# Designing a minibinder against a bacterial thioredoxin disulfide isomerase

How do you grip a surface where acidic side chains sit among aromatic rings and exposed loop backbone? Water already serves the polar groups well, so a binder has to compensate for whatever it displaces. That was the problem at this site on a thioredoxin disulfide isomerase from Bacteroidota.

Target sequence: MTKRNLFLLGVLILAQLVYAGNWDDTKAQAKQENKLILLKFAGSDWCGPCIQLQKVIFDDPVFEQFAHDKLVLFKADFPRLKKNQLPKEQQAINDQLAETYNPEGEFPCMVLIDAQGNTLRKWHGYDKKHTVQDYMVDVNAFINK

Starting minibinder, 63 residues: MTEPERYMDELIRYIKEHPGEVDPEEVYARYVRELRREGRVSEEDMRYMFRRFREFMRYYDDD

Backbone model:
């Protein structure tokens, strides 16, 4: 394998890491694609309402398509089990985001953010009466403004 | 000692005094929300309190 081939392989690996959890890259993507960011704070292995929000809203095919088309999603997860612990760098990113956007420590918590990092709207906890359509209406209020 | 330092000292003591009886995440969120509603903490105070709470949780074990 030549040096040129090794260099190209390394570039592909770095590109994948860039999309996996870097906040600066998330904001850059939102700016480039003219999209808002939906930041979700979750405790995936201890937070029952977080698991319900994921299952009922985020895994719904209508919401998945809407989010794919209109948003840049970022999940800031805070697992408790040792086997689920995130790499230190990802933990630090998630801690910093929560310090900025969720210092109250609410789980779940969702924050709609523009490409400059400004908060547009915040949802506290999971309201079981709030449907996929309700979330889409909430978000759409900010997309064409 | 600043007020946010005192608030966190009180919260952590409460959690430690009720092992297995309370969910630390729920107690933190409720406590901070109440302090914010009463105008007793700024945004900067809450950021400090969050950092300190996360540090505490790294070492917290259920009894």
């Amino acid at each position: 394998m030549t040096k040129r081939n090794l260099f190209l392989l390394g570039v592909l690996i770095l590109a994948q890491l860039v999309y996996a959890g870097n906040w600066d890259d998330t904001k850059a993507q939102a700016k480039q694609e003219n999209k808002l960011i939906l930041l979700k704070f979750a405790g995936s292995d201890w937070c029952g309402p977080c698991i319900q929000l994921q299952k009922v809203i985020f895994d719904d095919p209508v919401f998945e398509q809407f989010a794919h088309d209109k948003l840049v999603l970022f999940k800031a997860d805070f697992p408790r089990l040792k086997k689920n612990q995130l790499p230190k760098e990802q933990q630090a990113i998630n801690d910093q985001l929560a310090e900025t956007y969720n210092p109250e420590g609410e789980f779940p918590c969702m924050v709609l953010i523009d490409a400059q990092g400004n908060t547009l709207r915040k949802w506290h906890g999971y309201d079981k009466k709030h449907t996929v359509q309700d979330y889409m209406v909430d978000v759409n209020a900010f997309i064409n403004k | 000692m600043t007020e946010p330092e005192r608030y966190m000292d009180e919260l952590i003591r409460y959690i430690k005094e009720h092992p297995g009886e309370v969910d630390p995440e729920e107690v933190y969120a409720r406590y901070v929300r109440e302090l914010r509603r009463e105008g007793r903490v700024s945004e900067e105070d809450m950021r400090y309190m969050f950092r300190r709470f996360r540090e505490f949780m790294r070492y917290y074990d259920d009894d």

Every structure and binding outcome here was computed, not measured. Each round mutated the best design so far, called the parent, and was judged against it. Mutations always refer to the binder.

## Round 1: arginine 51 to asparagine

Arg51, in helix 3, packed against the target's Glu99 and formed a salt bridge with it. For the asparagine variant, predicted binding strength shrank sharply. No reliable complex emerged, probably because asparagine lacks both the reach and the charge.

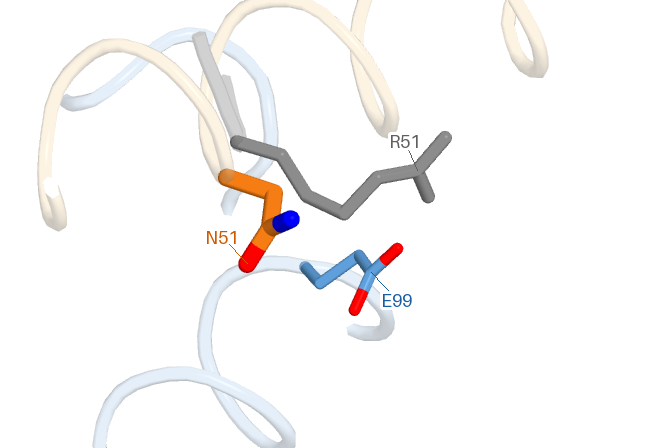
Arginine 51 to asparagine beside Glu99, with the old side chain gray, the new one orange and the target blue. In every panel, a dashed line is a polar contact in that particular model; only those that persist from model to model count as bonds in the text.

## Round 2: tyrosine 28 to phenylalanine

Tyr28, in helix 2, hydrogen-bonded to the backbone of the target's Pro103 and lay against Glu104 and Gly105. With phenylalanine introduced, predicted binding weakened. The ring kept its packing but lost the hydrogen bond, suggesting that the hydroxyl mattered.

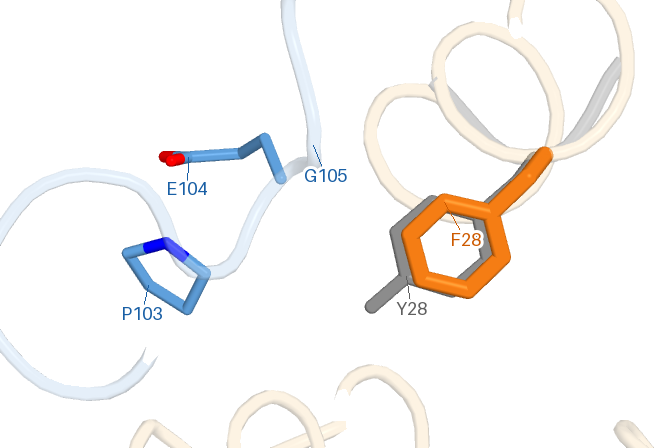
Tyrosine 28 to phenylalanine beside the target's Pro103, Glu104 and Gly105.

## Round 3: valine 27 to alanine

Val27, in helix 2, had no steady target contact. The computed consequence of alanine was a gain in binding, and this variant became the parent. Alanine made no steady contact either, so the interface offered no explanation; its preference for helices may have helped.

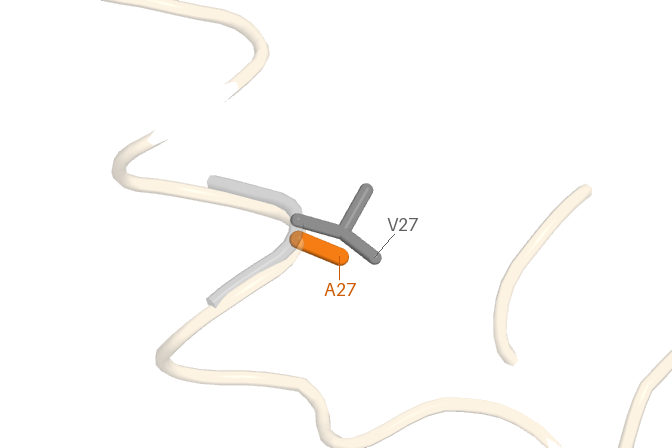
Valine 27 to alanine, with no target residue close enough to draw.

## Round 4: tyrosine 28 to isoleucine, arginine 51 to methionine

Tyr28 held the target's Pro103 loop, and Arg51 paired with Glu99. The takeaway was that predicted binding deteriorated badly. The binder's placement became uncertain. Neither hydrophobic replacement could supply the original polar interaction, but their effects could not be separated.

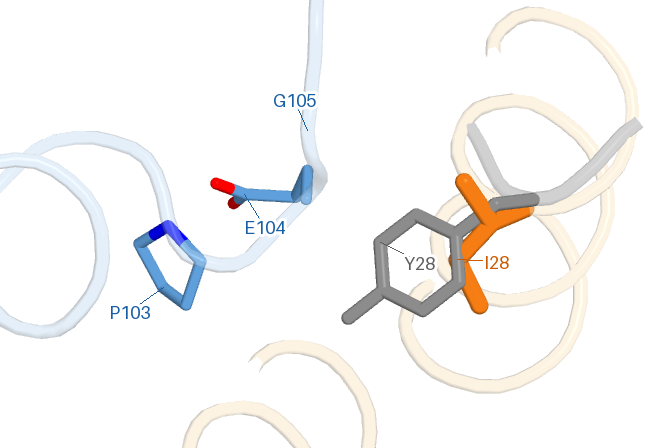
Tyrosine 28 to isoleucine, overlaid on the earlier pose near the target's Pro103, Glu104 and Gly105.

## Round 5: arginine 51 to tyrosine

The parent's Arg51 was salt-bridged to the target's Glu99. The short version: likely much worse binding. No dependable pose was found, suggesting that bulk and a hydroxyl could not replace a positive charge.

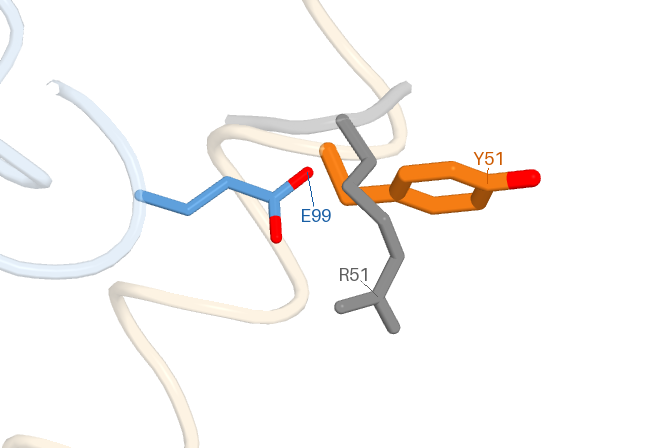
Arginine 51 to tyrosine beside the target's Glu99.

## Round 6: glutamate 43 to tyrosine

Glu43, in helix 3, only grazed the target's Pro103. With tyrosine there, modelled binding strength fell steeply. The complex was no longer well defined, which the loss of so faint a contact did not explain.

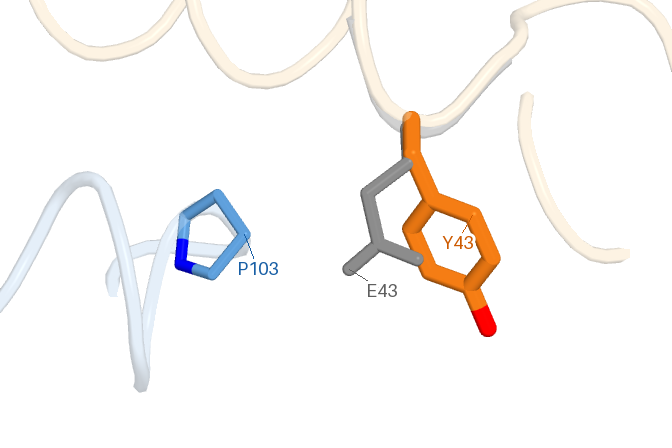
Glutamate 43 to tyrosine, overlaid on the earlier pose near the target's Pro103.

## Round 7: arginine 47 to phenylalanine

Arg47, in helix 3, rested on the target's Glu99 and hydrogen-bonded to its backbone. When phenylalanine was introduced, predicted binding was greatly weakened. The binder had no convincing placement, perhaps because the ring could not donate that hydrogen bond.

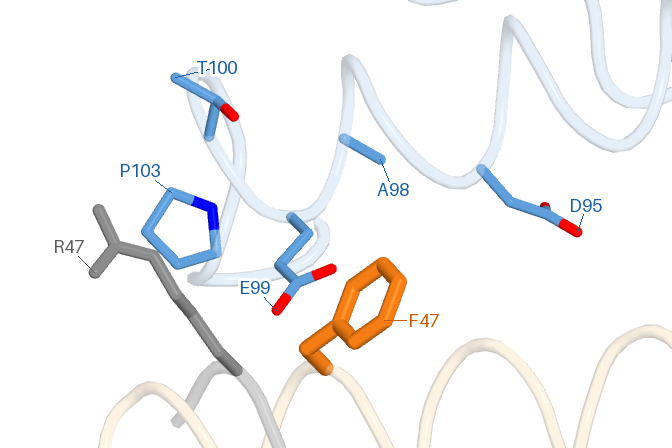
Arginine 47 to phenylalanine near the target's Glu99, Thr100 and Pro103.

## Round 8: tyrosine 28 to glutamate, phenylalanine 50 to leucine

Tyr28 gripped the target's Pro103 loop, while Phe50, in helix 3, covered Asp95, Ala98, Glu99, Pro103 and Gly105. The consequence was a large predicted loss of binding. No trustworthy pose remained. Glutamate may have been repelled by the target's Glu104, and leucine offered less surface; either could have been responsible.

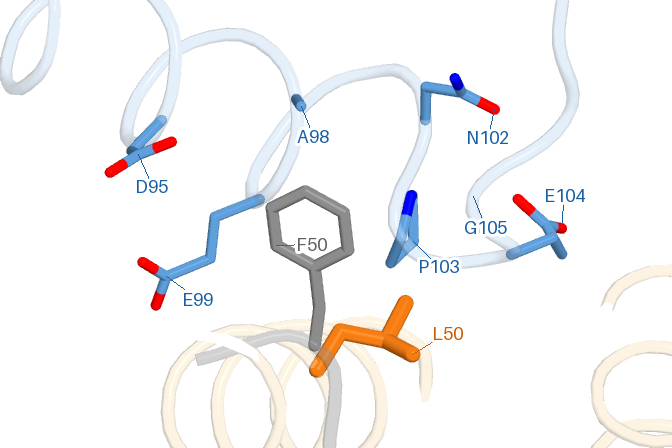
Phenylalanine 50 to leucine, overlaid on the earlier pose near the target's Ala98, Glu99, Pro103 and Gly105.

## Round 9: tyrosine 28 to arginine

Tyr28 bonded to the target's Pro103 backbone and packed beside Glu104. Here the takeaway was a severe deterioration in predicted binding. The pose became unreliable despite a charge suited to this acidic loop, so the ring's shape probably counted for more.

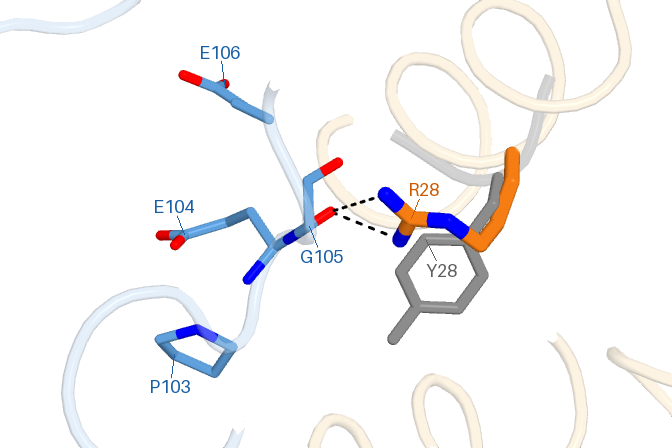
Tyrosine 28 to arginine beside the target's Pro103, Glu104, Gly105 and Glu106.

## Round 10: arginine 51 to glutamine

Arg51 supplied packing and a countercharge for the target's Glu99. In short, much worse binding was expected. Glutamine, though longer than asparagine, also gave no settled complex. Every replacement so far had removed the charge, the likeliest common cause.

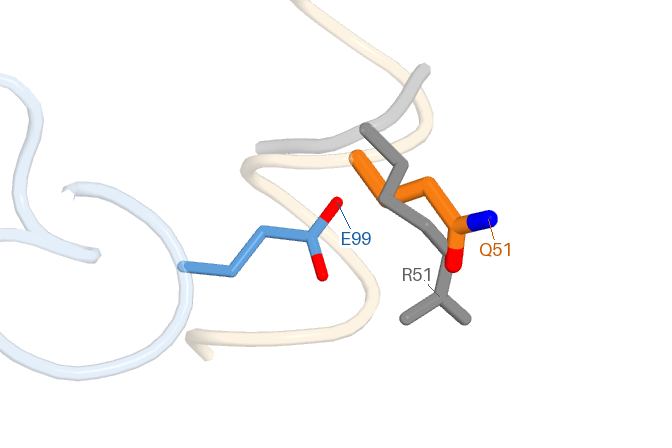
Arginine 51 to glutamine beside the target's Glu99.

## Round 11: arginine 58 to valine

In this parent, Arg58 of helix 3 only brushed the target's Asp95. For the valine variant, predicted binding strength persisted, and the parent was kept. Valine skimmed the target's Gln91, while the binder's Arg47 picked up packing on Pro103. Position 58 seemed peripheral.

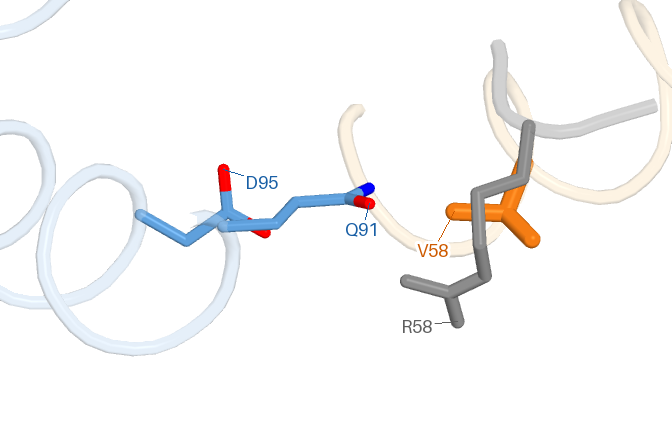
Arginine 58 to valine near the target's Gln91 and Asp95.

## Round 12: histidine 18 to arginine, alanine 29 to valine

His18, in a loop, had no steady target contact; Ala29, in helix 2, lightly touched the target's Glu104 and Gly105. When both mutations were introduced, predicted binding was far weaker. The binder could not be placed reliably. Valine may have crowded the target's loop, but neither mutation was tested alone.

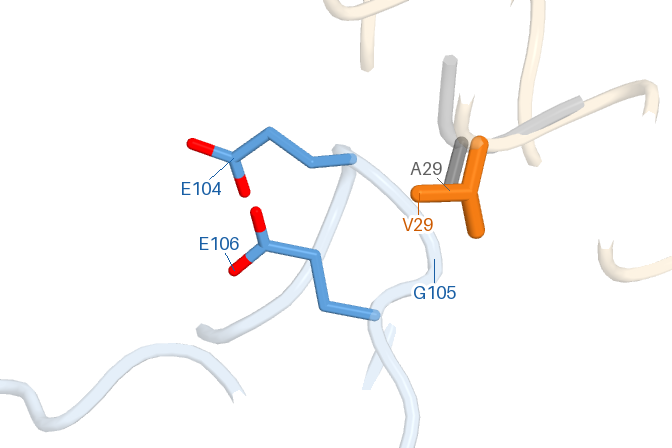
Alanine 29 to valine near the target's Glu104, Gly105 and Glu106.

## Round 13: phenylalanine 50 to tryptophan

Phe50 packed against the target's Asp95, Ala98, Glu99, Pro103 and Gly105. The computed consequence of tryptophan was a large gain in binding, making this the parent, with Ala27 retained.

Trp50 still covered Ala98, Glu99, Pro103 and Gly105, but also reached the target's Phe78 and Phe107 and hydrogen-bonded to the Asp95 backbone. The larger indole probably filled the hollow more completely, while its NH provided a donor that phenylalanine lacks.

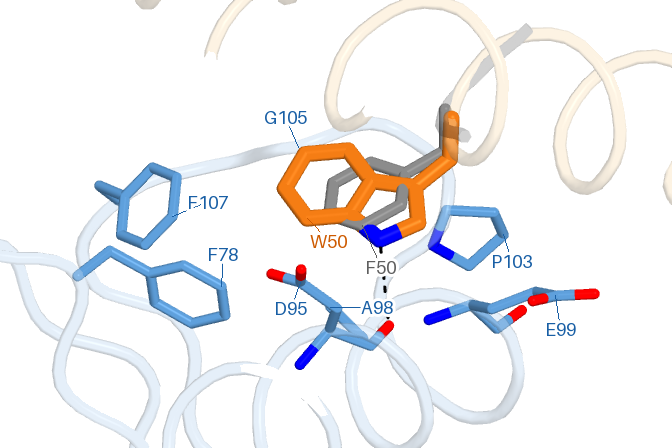
Phenylalanine 50 to tryptophan among the target's Phe78, Asp95, Ala98, Glu99, Pro103, Gly105 and Phe107.

## Round 14: valine 32 to phenylalanine

Val32, in helix 2, packed on the target's Glu104. The takeaway for phenylalanine was that modelled binding deteriorated sharply. The ring added contact with Pro103, but the binder's Arg47 lost its hydrogen bond to the target's Glu99 backbone. The extra bulk may have shifted how the helices sat.

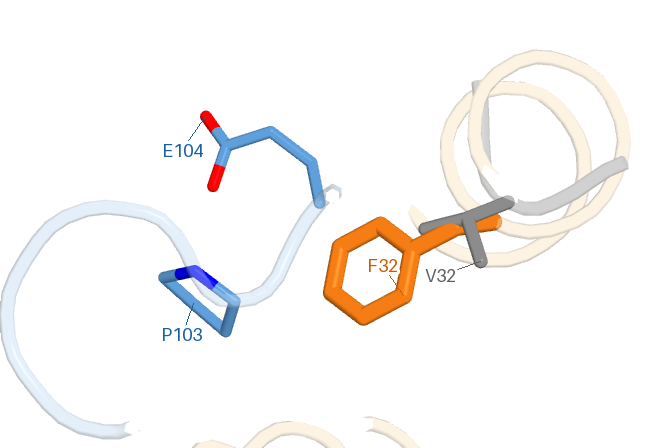
Valine 32 to phenylalanine beside the target's Pro103 and Glu104.

## Round 15: aspartate 23 to isoleucine, arginine 47 to glutamine

Asp23, in a loop, formed a salt bridge with the target's Arg80; Arg47 packed on Glu99 and bonded to its backbone. The short version: likely better binding, so both mutations entered the parent. Ile23 merely grazed Arg80, while Gln47 preserved the Glu99 interactions and packed on Pro103. This round alone could not assign the credit.

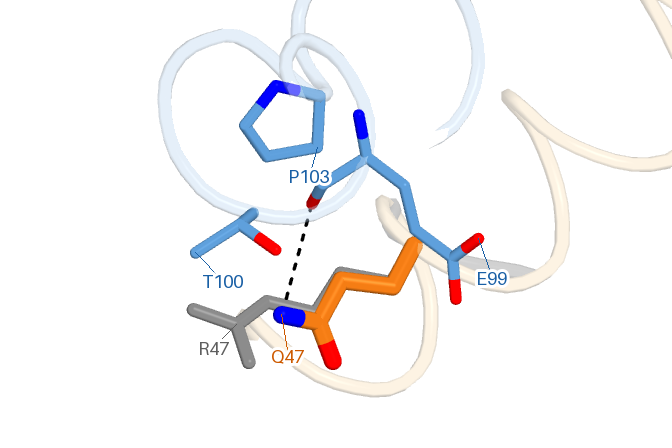
Arginine 47 to glutamine beside the target's Glu99, Thr100 and Pro103.

## Round 16: methionine 46 to alanine

Met46, in helix 3, lay against the target's Pro103. For the alanine variant, predicted binding strength held, and the parent stayed. Alanine still packed on Pro103, suggesting that methionine's length was dispensable.

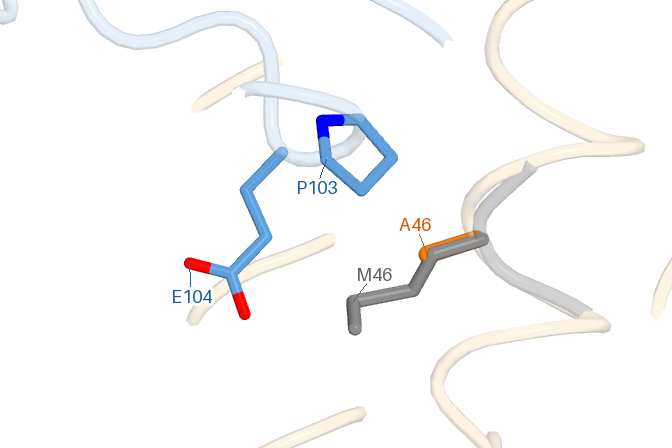
Methionine 46 to alanine near the target's Pro103 and Glu104.

## Round 17: glutamine 47 to arginine

Gln47 bonded to the target's Glu99 backbone and packed on Glu99 and Pro103. When arginine was restored, predicted binding was essentially unchanged, so glutamine stayed. Arginine kept those contacts and added a hydrogen bond to the target's Thr100 backbone.

Either donor apparently sufficed. This pointed to Ile23 as the source of the round 15 gain, although its contacts did not show why.

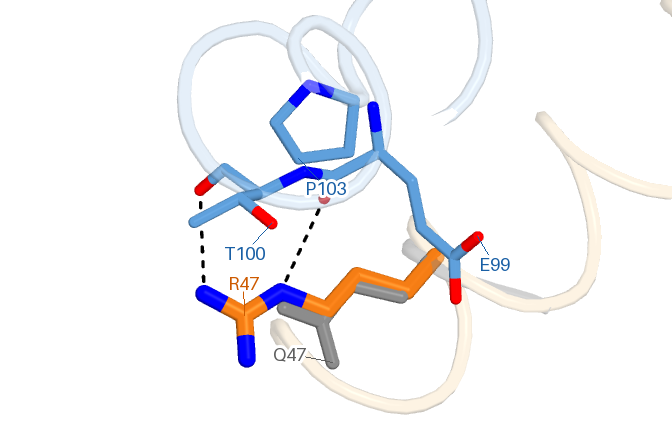
Glutamine 47 to arginine beside the target's Glu99, Thr100 and Pro103.

## Round 18: glutamate 26 to phenylalanine, methionine 46 to alanine

Glu26, in helix 2, had no steady target contact, and Met46 rested on the target's Pro103. The pair made no real difference to predicted binding and was not kept. Phe26 reached the target's Trp46 and Cys47, Ala46 still touched Pro103, and the binder's Glu25 gained packing on Phe107. Since Ala46 alone had been neutral, the added contacts apparently bought little.

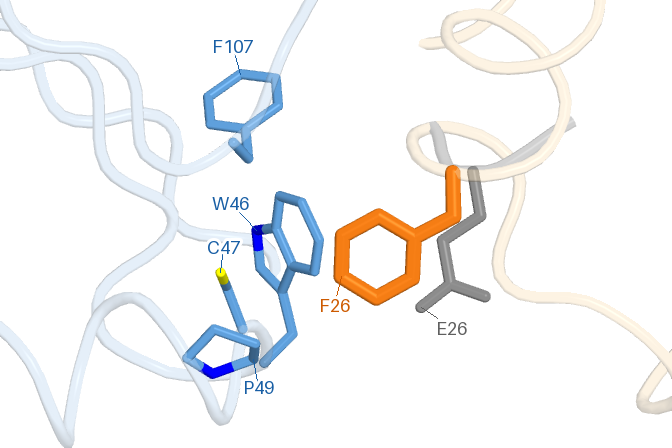
Glutamate 26 to phenylalanine near the target's Trp46, Cys47, Pro49 and Phe107.

## Round 19: tyrosine 28 to methionine

Tyr28 still bonded to the target's Pro103 backbone and covered Glu104 and Gly105. The takeaway for methionine was a steep decline in predicted binding. No credible pose was found, consistent with a need for both ring and hydroxyl.

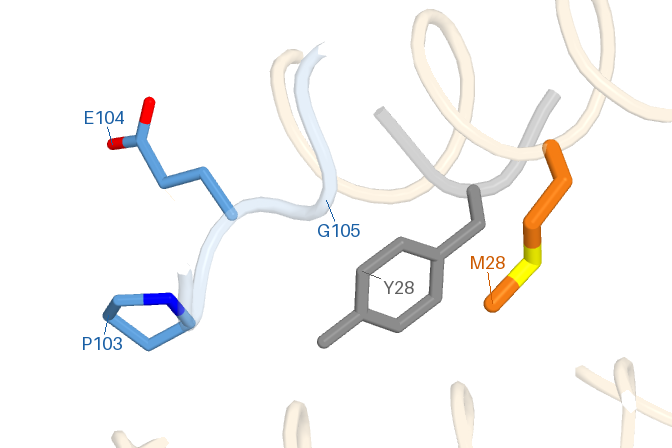
Tyrosine 28 to methionine beside the target's Pro103, Glu104 and Gly105.

## The best design and what this target wants

The round 15 design finished best, carrying Ile23, Ala27, Gln47 and Trp50. Its interface was modelled with confidence, and its predicted binding was far better than the starting design's.

Final sequence: MTEPERYMDELIRYIKEHPGEVIPEEAYARYVRELRREGRVSEEDMQYMWRRFREFMRYYDDD

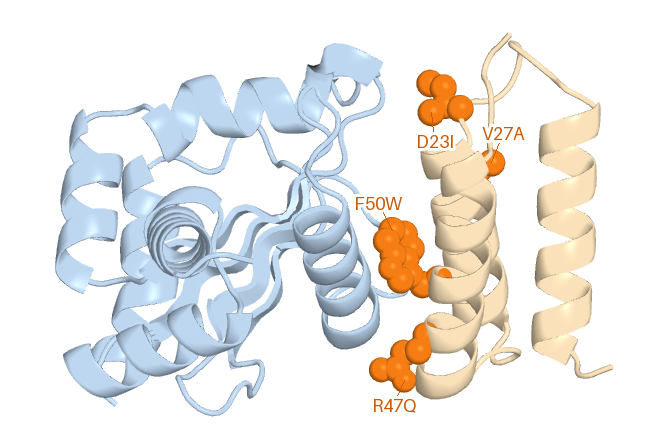
The final complex, with the target pale blue, the binder pale orange and the mutated side chains as orange spheres.

The predictions favored three anchors on the binder: tryptophan at 50, reaching the target's Phe78, Phe107 and Asp95 backbone; tyrosine at 28, bonding to the Pro103 backbone; and positively charged arginine at 51, opposite Glu99. Position 47 suited a flexible hydrogen-bond donor, either glutamine or arginine.

Around these, the final model paired the binder's Arg36 with the target's Glu104, Arg54 and Arg58 with Asp95, and Glu25 and Asp62 with Arg80. Of those positions only 58 was varied, and it tolerated valine. Position 46 accepted alanine, while Ala27 and probably Ile23 helped without substantial target contact.

The predictions argued against replacing Tyr28, removing the charge at 51, or putting aromatic rings at 32, 43 or 47. They favored extra bulk at position 50, where it came with both aromatic packing and a backbone hydrogen bond.